Substitutions in a nanobody against a bacterial carboxypeptidase regulatory-like domain-containing protein

Target sequence: MNKLLFAVVFASFLASACSSGGPVNYPVAGEVILDGKPVGNKDDAVIRFETTDNKGNTSESFVVEGKYLVKLTEGNYKVSLTWSKKTGKILKTKIAGPGQESEEIIQMIPVKYGAQSTLKRDISAKNLRHDFDLKSK

Starting nanobody sequence: QVQLVETGGGLVQPGGSLKLSCAASGSPFKIHKLGWYRQAPGKQRELVATMSEFGLIKSEDSVKGRFTISRDNAKNTVYLQMNSLKPEDTAVYYCNAIVEGTIWIAYWGQGTQVTVSS

The two are predicted to dock like this:
Amino acid sequence: MNKLLFAVVFASFLASACSSGGPVNYPVAGEVILDGKPVGNKDDAVIRFETTDNKGNTSESFVVEGKYLVKLTEGNYKVSLTWSKKTGKILKTKIAGPGQESEEIIQMIPVKYGAQSTLKRDISAKNLRHDFDLKSK
Amino acid sequence: QVQLVETGGGLVQPGGSLKLSCAASGSPFKIHKLGWYRQAPGKQRELVATMSEFGLIKSEDSVKGRFTISRDNAKNTVYLQMNSLKPEDTAVYYCNAIVEGTIWIAYWGQGTQVTVSS
């Protein structure tokens, strides 16, 4: 009994040691379009992938001229976007010196794809291309 | 309203190091992005490095490998570790924060002078 139990435990450890590696990261890419126009210029747009398993794992990428590339493990994700744009409006909120003016920013992405996003995607080695054709309406 | 205060500037020899700090104070509700810009004499203000809420970094190519941006979310503070400083890094360095709210607002600090000269 004890020798058999010891052998089983030893084999289990060897099997665990032979079972190498953590989760594999895959290159996920695609296009993001809003009302027929590519999202993002240089650093003003971000796509975020957050796992749905409540672990809080979040991966982000810039979206540049409608294209993104992010490394993700396989799984189910909530997807959200931001696209920030200066309106050009300078806010008179303080007496600070030059260069301290406050600037108004608008979010170009509809809230249903941003802060209140319900977009979801399943990521696997077989489906690494994910496009987002977004509509304001 | 948010106020940004930069510290850590000064005069340093080429090859030296400085660490800049920028503390956001007031009643910031949610900071979307924090970072550093700089303005050399006679030039436009340009991006140095920024960091998103979840750590996505954008840096100017000329500072990659020499400057490291970091933040302490609990203190609403961003840092810029500047190593291997060159005379062309001489500028006023400005902190910038994009703050989320009913309207989104970009705030700027007063700036801190960095001078790299023998």
């Amino acid at each position: 009994m004890n020798k058999l139990l010891f052998a089983v435990v030893f084999a289990s450890f060897l099997a665990s040691a032979c079972s190498s590696g953590g989760p594999v990261n895959y290159p996920v890419a695609g296009e993001v379009i809003l009302d027929g126009k590519p999202v993002g210029n240089k650093d003003d747009a971000v796509i975020r992938f957050e796992t749905t398993d409540n672990k809080g794992n979040t991966s982000e990428s810039f979206v540049v001229e409608g294209k993104y590339l992010v490394k993700l493990t396989e799984g189910n994700y909530k997807v959200s976007l931001t696209w920030s744009k200066k309106t050009g409006k300078i806010l008179k909120t303080k007496i600070a010196g030059p260069g301290q003016e406050s600037e108004e920013i608008i979010q170009m992405i509809p809230v249903k794809y941003g802060a209140q996003s319900t977009l979801k995607r399943d990521i696997s080695a077989k489906n690494l291309r994910h496009d987002f054709d977004l509509k304001s309406k | 309203q948010v106020q940004l205060v930069e510290t850590g500037g000064g005069l340093v020899q080429p090859g030296g190091s400085l660490k800049l700090s920028c503390a956001a104070s007031g009643s910031p509700f949610k900071i979307h992005k924090l970072g550093w810009y700089r303005q050399a004499p006679g030039k436009q203000r340009e991006l140095v490095a920024t960091m998103s809420e979840f750590g996505l970094i954008k840096s100017e190519d000329s500072v990659k490998g020499r400057f490291t941006i970091s933040r302490d979310n609990a203190k609403n503070t961003v840092y810029l570790q500047m190593n291997s400083l060159k005379p062309e890094d001489t500028a006023v360095y400005y902190c910038n924060a994009i703050v989320e709210g009913t309207i989104w607002i970009a705030y700027w600090g007063q700036g801190t002078q960095v001078t790299v000269s023998s």

The site consists mostly of target strands. The binder's CDR3 pairs backbone to backbone with target Glu103 and Ile105, CDR2 covers target Val46, Arg48, Glu60 and Phe62, and CDR1 reaches target Asp43 and Thr82. Numbering is sequential along each chain, with no antibody scheme applied. All structures and binding outcomes here are computed predictions, not measurements.

Do lysine 33 to arginine and tryptophan 104 to phenylalanine leave binding better or worse than at the start?

Result: Worse, by prediction, so both are discarded. In CDR1, Arg33 loses the lysine's hydrogen bond to the target's Asp43 backbone. In CDR3, Phe104 keeps its backbone bond and adds packing against target Thr82 and Gln107, apparently without compensating.

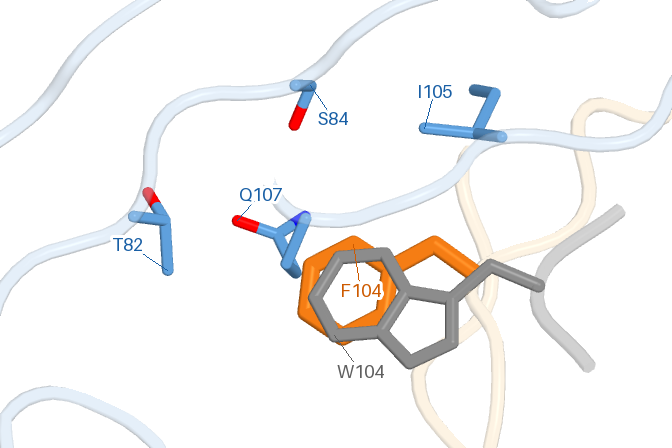
Tryptophan 104 (gray) to phenylalanine (orange), with target Thr82, Ile105 and Gln107 in blue. These views use one predicted model apiece and draw its polar contacts as dashes; the text counts only contacts that most of the models share.

Is the binder worse after leucine 56 to arginine, isoleucine 103 to serine and alanine 106 to phenylalanine?

Result: Yes, it is predicted to bind far worse, and the starting design stays. No reliable complex emerges. In CDR2, Leu56 had nestled against target Val46, Glu60, Ser61 and Phe62, a partly hydrophobic patch that may resist a charged group, though the two CDR3 substitutions could also be responsible.

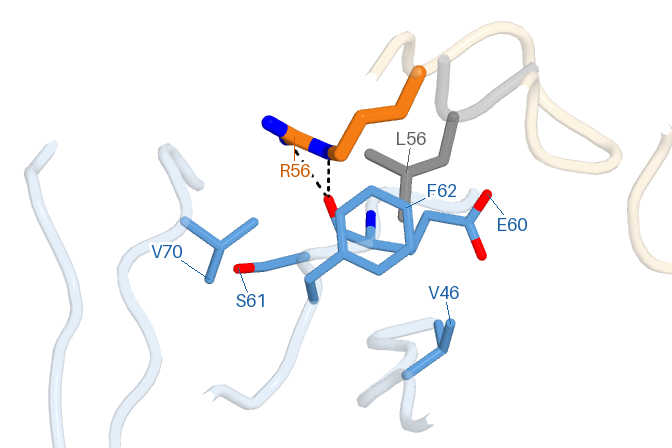
Leucine 56 to arginine, with target Val46, Glu60 and Phe62.

Can I change isoleucine 103 to arginine and alanine 106 to leucine without losing binding?

Result: Yes, binding is expected to improve, and both carry forward. Where isoleucine only grazed the target, Arg103 lies against target Leu91 and forms a salt bridge with target Glu104. Leu106 keeps its backbone bond to target Glu103 and now packs against that residue too. Together these gains seem to outweigh losses elsewhere, including binder Glu53's salt bridge to target Arg48.

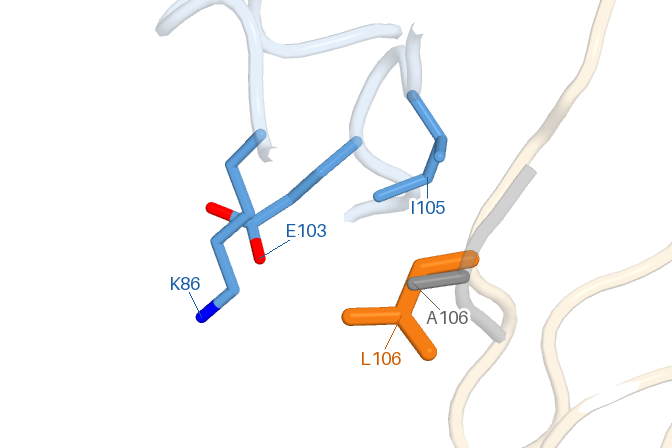
Alanine 106 to leucine, with target Lys86, Glu103 and Ile105.

What does tryptophan 104 to arginine do to binding?

Result: It impairs predicted binding and is dropped. Arginine retains the backbone bond and packing at target Ile105, while binder Leu106 stops packing against target Glu103. A broad aromatic ring probably covers the target's isoleucine better.

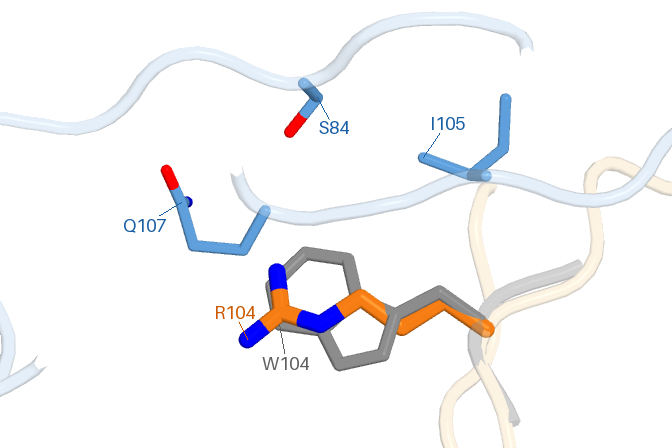
Tryptophan 104 to arginine, with target Ser84, Ile105 and Gln107.

Which way does binding move with leucine 56 to phenylalanine and isoleucine 98 to arginine?

Result: Sharply downward in the prediction, so neither stays. The binder can no longer be placed with confidence. A ring may crowd the patch beneath Leu56, or arginine may spoil the nonpolar contact between CDR3's Ile98 and target Ile105.

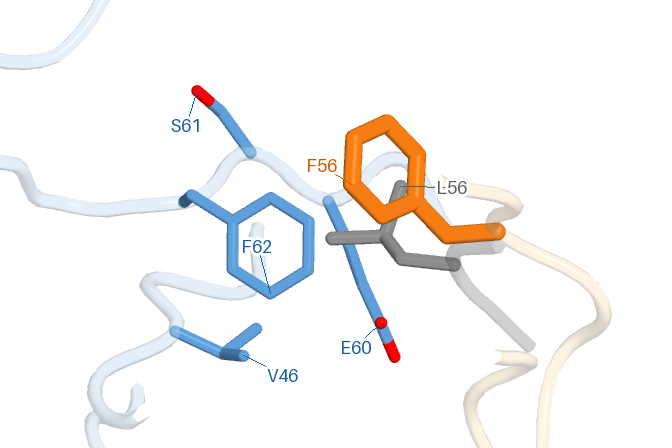
Leucine 56 to phenylalanine, with target Val46, Glu60 and Phe62.

Do glutamate 53 to arginine and leucine 56 to arginine fare better or worse than the best design so far?

Result: Far worse, as computed, and both are rejected. In CDR2, Arg53 brings its positive charge near target Arg48, probably repelling it. Arg56 hydrogen-bonds to the target's Glu60 backbone but, of leucine's packing partners, keeps only Phe62, and the binder shifts position.

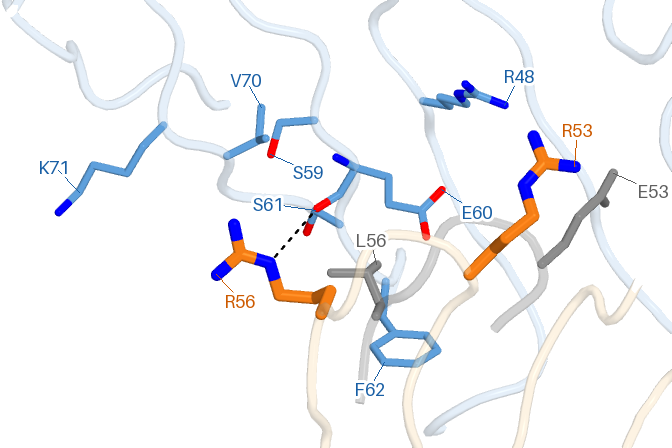
Glutamate 53 and leucine 56 to arginine, with target Arg48, Glu60 and Phe62.

Is the binder worse after phenylalanine 54 to lysine?

Result: No, predicted binding is about the same, and Phe54 stays. This CDR2 lysine still rests on target Arg48 and Glu60 but leaves Val46 and Thr82. New contacts from binder His32 and Ser52 may make up the difference.

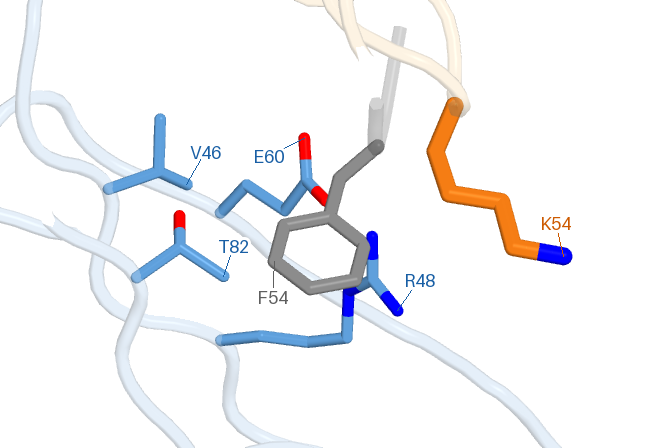
Phenylalanine 54 to lysine, with target Val46, Arg48, Glu60 and Thr82.

Can I safely change arginine 103 to valine and tryptophan 104 to asparagine?

Result: No, binding is expected to drop, so the pair is set aside. Val103 gives up the salt bridge to target Glu104 and the packing against target Leu91. Asn104 keeps its contacts with target Ile105, but offers less nonpolar surface.

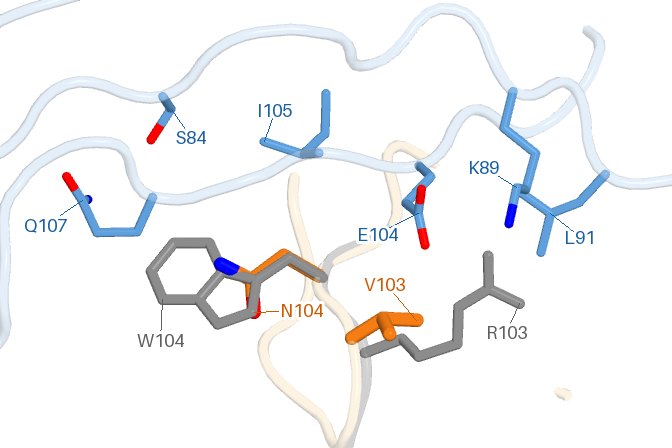
Arginine 103 to valine and tryptophan 104 to asparagine, with target Leu91, Glu104 and Ile105.

What does histidine 32 to phenylalanine do to binding?

Result: It enhances modelled binding and joins the best design so far. This CDR1 histidine had no lasting contact, whereas phenylalanine settles against target Thr82, whose methyl group plausibly suits a less polar ring. Hydrogen bonds also form from binder Glu53 to target Thr82 and from binder Trp108 to target Glu103.

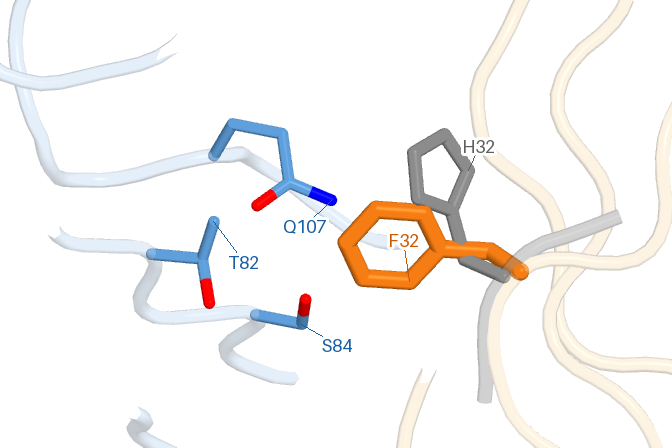
Histidine 32 to phenylalanine, with target Thr82, Ser84 and Gln107.

Which way does binding move with serine 52 to asparagine, isoleucine 98 to leucine and isoleucine 105 to methionine?

Result: Steeply downward, by prediction, and none is kept. Beforehand, CDR2's Ser52 skims target Val46 and Phe62, while CDR3's Ile98 and Ile105 rest on target Ile105 and Leu91 respectively. Afterward the binder's placement is uncertain, so contacts cannot reveal the cause. Losing two beta-branched residues, which favor extended strands, might unsettle CDR3.

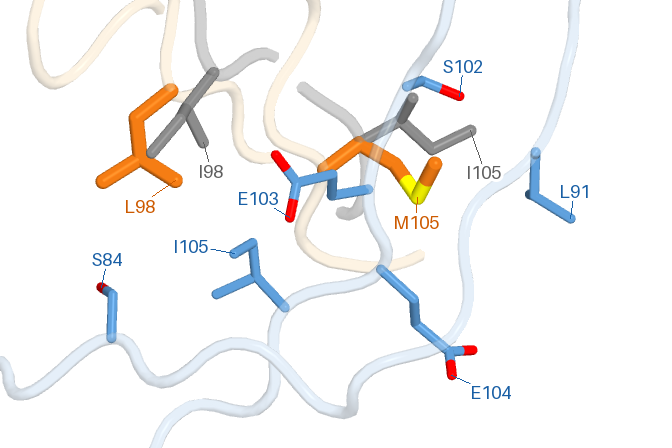
Isoleucine 105 to methionine and isoleucine 98 to leucine, with target Leu91, Glu104 and Ile105.

With Phe32 in place, does tryptophan 104 to arginine leave binding better or worse?

Result: Far worse, as modelled, so tryptophan remains. Arginine holds on to target Ile105 but lacks the ring's packing against target Gln107. The contacts that arrived with Phe32 also vanish, suggesting that Trp104 helps seat the wider interface.

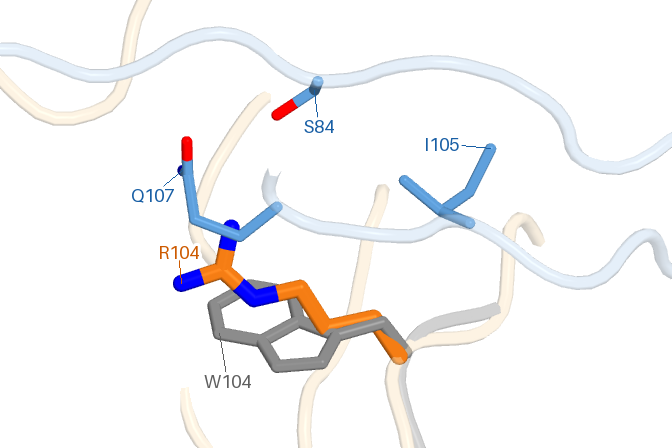
Tryptophan 104 to arginine, with target Ser84, Ile105 and Gln107.

Is the binder worse after isoleucine 57 to leucine?

Result: Yes, it is predicted to bind worse, and isoleucine stays. Either residue at this CDR2 position only brushes target Phe62, so the contacts do not explain the loss.

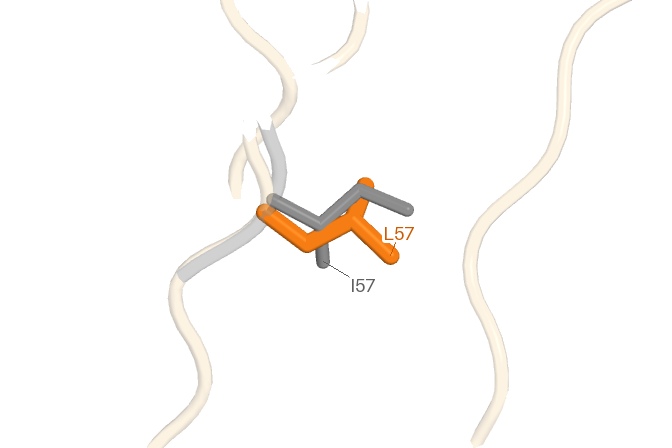
Isoleucine 57 to leucine, with no target residue near enough to be drawn.

Can I change isoleucine 57 to tryptophan and tryptophan 104 to arginine without losing binding?

Result: No, binding is expected to fall sharply, and both are discarded. Trp57 hardly reaches target Phe62, and Arg104 again gives up target Gln107. Binder Thr50 and Lys58 find new contacts, but hydrogen bonds to target Asp43, Thr82 and Glu103 disappear, apparently a poor exchange.

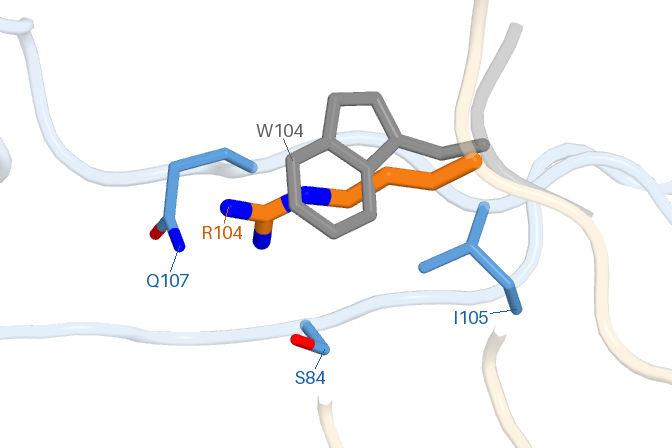
Tryptophan 104 to arginine, with target Ser84, Ile105 and Gln107.

What does isoleucine 57 to tryptophan do on its own?

Result: It greatly impairs predicted binding and is dropped. Like isoleucine, the ring only grazes target Phe62. Despite some new contacts nearby, binder Thr50 and Glu53 lose their hydrogen bonds to target Asp43 and Thr82, and Phe54 leaves target Val46. Isoleucine may matter here by shaping CDR2.

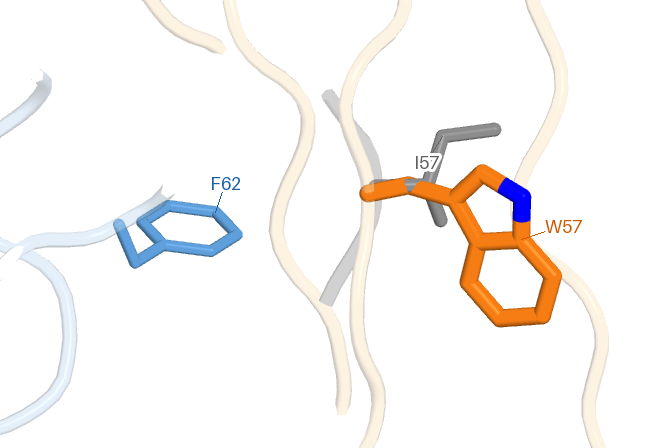
Isoleucine 57 to tryptophan, with target Phe62.

Which way does binding move with lysine 33 to alanine, threonine 50 to lysine and isoleucine 105 to valine?

Result: Upward in the prediction, and all three carry forward. Ala33 surrenders the salt bridge to target Asp43 and the hydrogen bond to its backbone. CDR2's Lys50 takes over both and also packs against the aspartate, where threonine offered only hydrogen bonding. Val105 still rests on target Leu91. The positive charge may be better placed at 50, though no substitution can be credited alone.

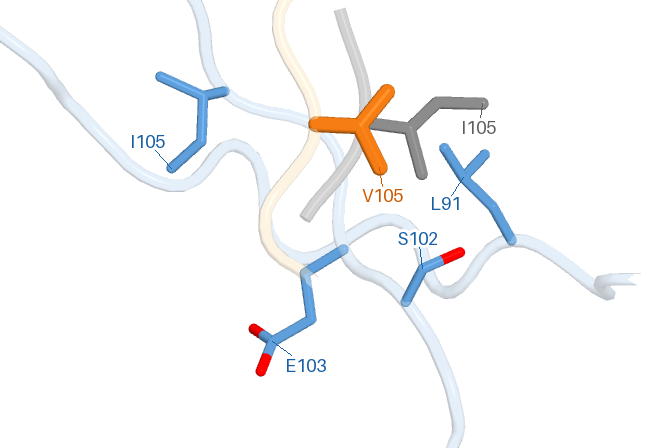
Isoleucine 105 to valine, with target Leu91, Ser102 and Glu103.

Do phenylalanine 32 to arginine, glutamate 53 to aspartate and lysine 58 to serine leave binding better or worse?

Result: Worse, as computed, so the best design so far stands. Arg32 loses the ring's packing against target Val46 and Thr82, the likeliest cost. In CDR2, Asp53 gains packing and a hydrogen bond at target Thr82, while Ser58 stays against target Asp43 and Phe62 and adds a hydrogen bond to the aspartate.

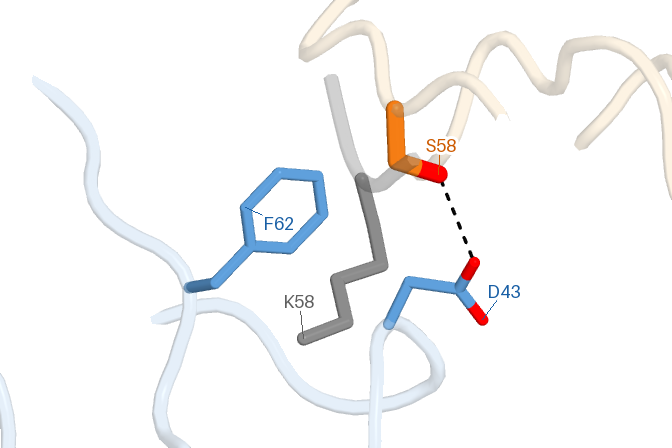
Lysine 58 to serine, with target Asp43 and Phe62.

Is the binder worse after serine 52 to lysine, arginine 103 to leucine and tryptophan 104 to phenylalanine?

Result: Yes, predicted binding is far worse, and all three are rejected. Lys52 trades serine's hydrogen bond to target Glu60 for contact with target Val46 and Phe62, probably an awkward setting for a charge. Leu103 removes a positive charge near target Lys89 but stops packing against target Leu91. Phe104 keeps tryptophan's contacts.

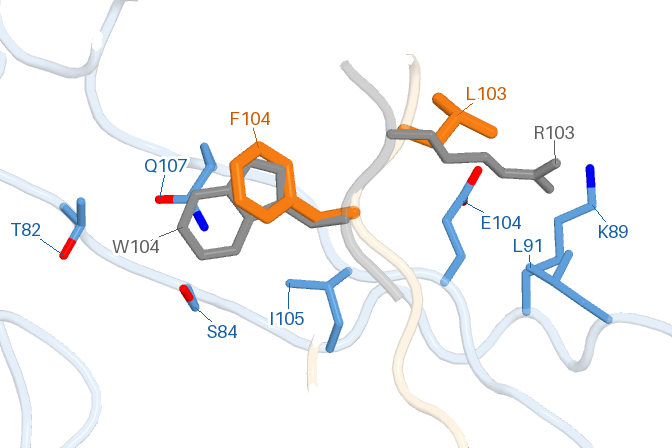
Tryptophan 104 to phenylalanine and arginine 103 to leucine, with target Lys89, Leu91, Ile105 and Gln107.

The best design overall carries Phe32, Ala33, Lys50, Arg103, Val105 and Leu106. It is predicted to bind far better than the start, with a confidently modelled interface.

Final nanobody sequence: QVQLVETGGGLVQPGGSLKLSCAASGSPFKIFALGWYRQAPGKQRELVAKMSEFGLIKSEDSVKGRFTISRDNAKNTVYLQMNSLKPEDTAVYYCNAIVEGTRWVLYWGQGTQVTVSS

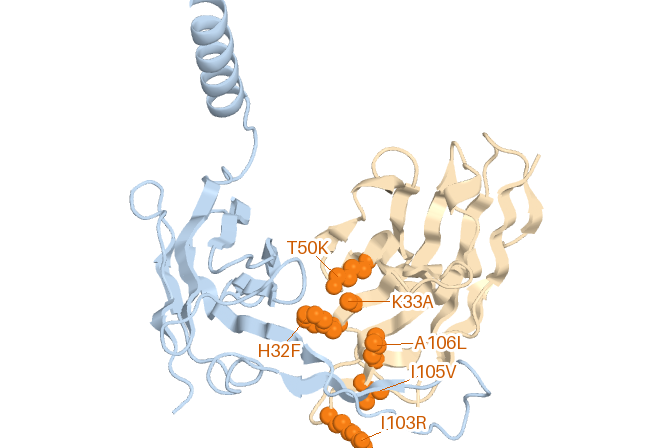
The whole final complex, with the target pale blue, the binder pale orange and the side chains that differ from the start as orange spheres.

The predictions favor a CDR3 whose positions 104 and 106 pair with the backbone of target Ile105 and Glu103. Tryptophan suits 104, while leucine at 106 and arginine at 103 help as a pair. Arg103 and a beta-branched residue at 105 cover target Leu91, although the arginine's salt bridge is absent from the final complex. Elsewhere they favor phenylalanine at 32 against target Val46 and Thr82, a lysine reaching target Asp43, a small hydrogen-bonding residue at 52 for target Glu60, and leucine at 56 on the target's Val46 and Phe62 patch. Position 54 accepts phenylalanine or lysine.

The predictions argue against arginine at 104 and against leucine or tryptophan at 57, despite that position's slight contact. Less certainly, since these come in combinations, they disfavor replacing Leu56 or Ile98 and placing a positive charge at 32, 52 or 53.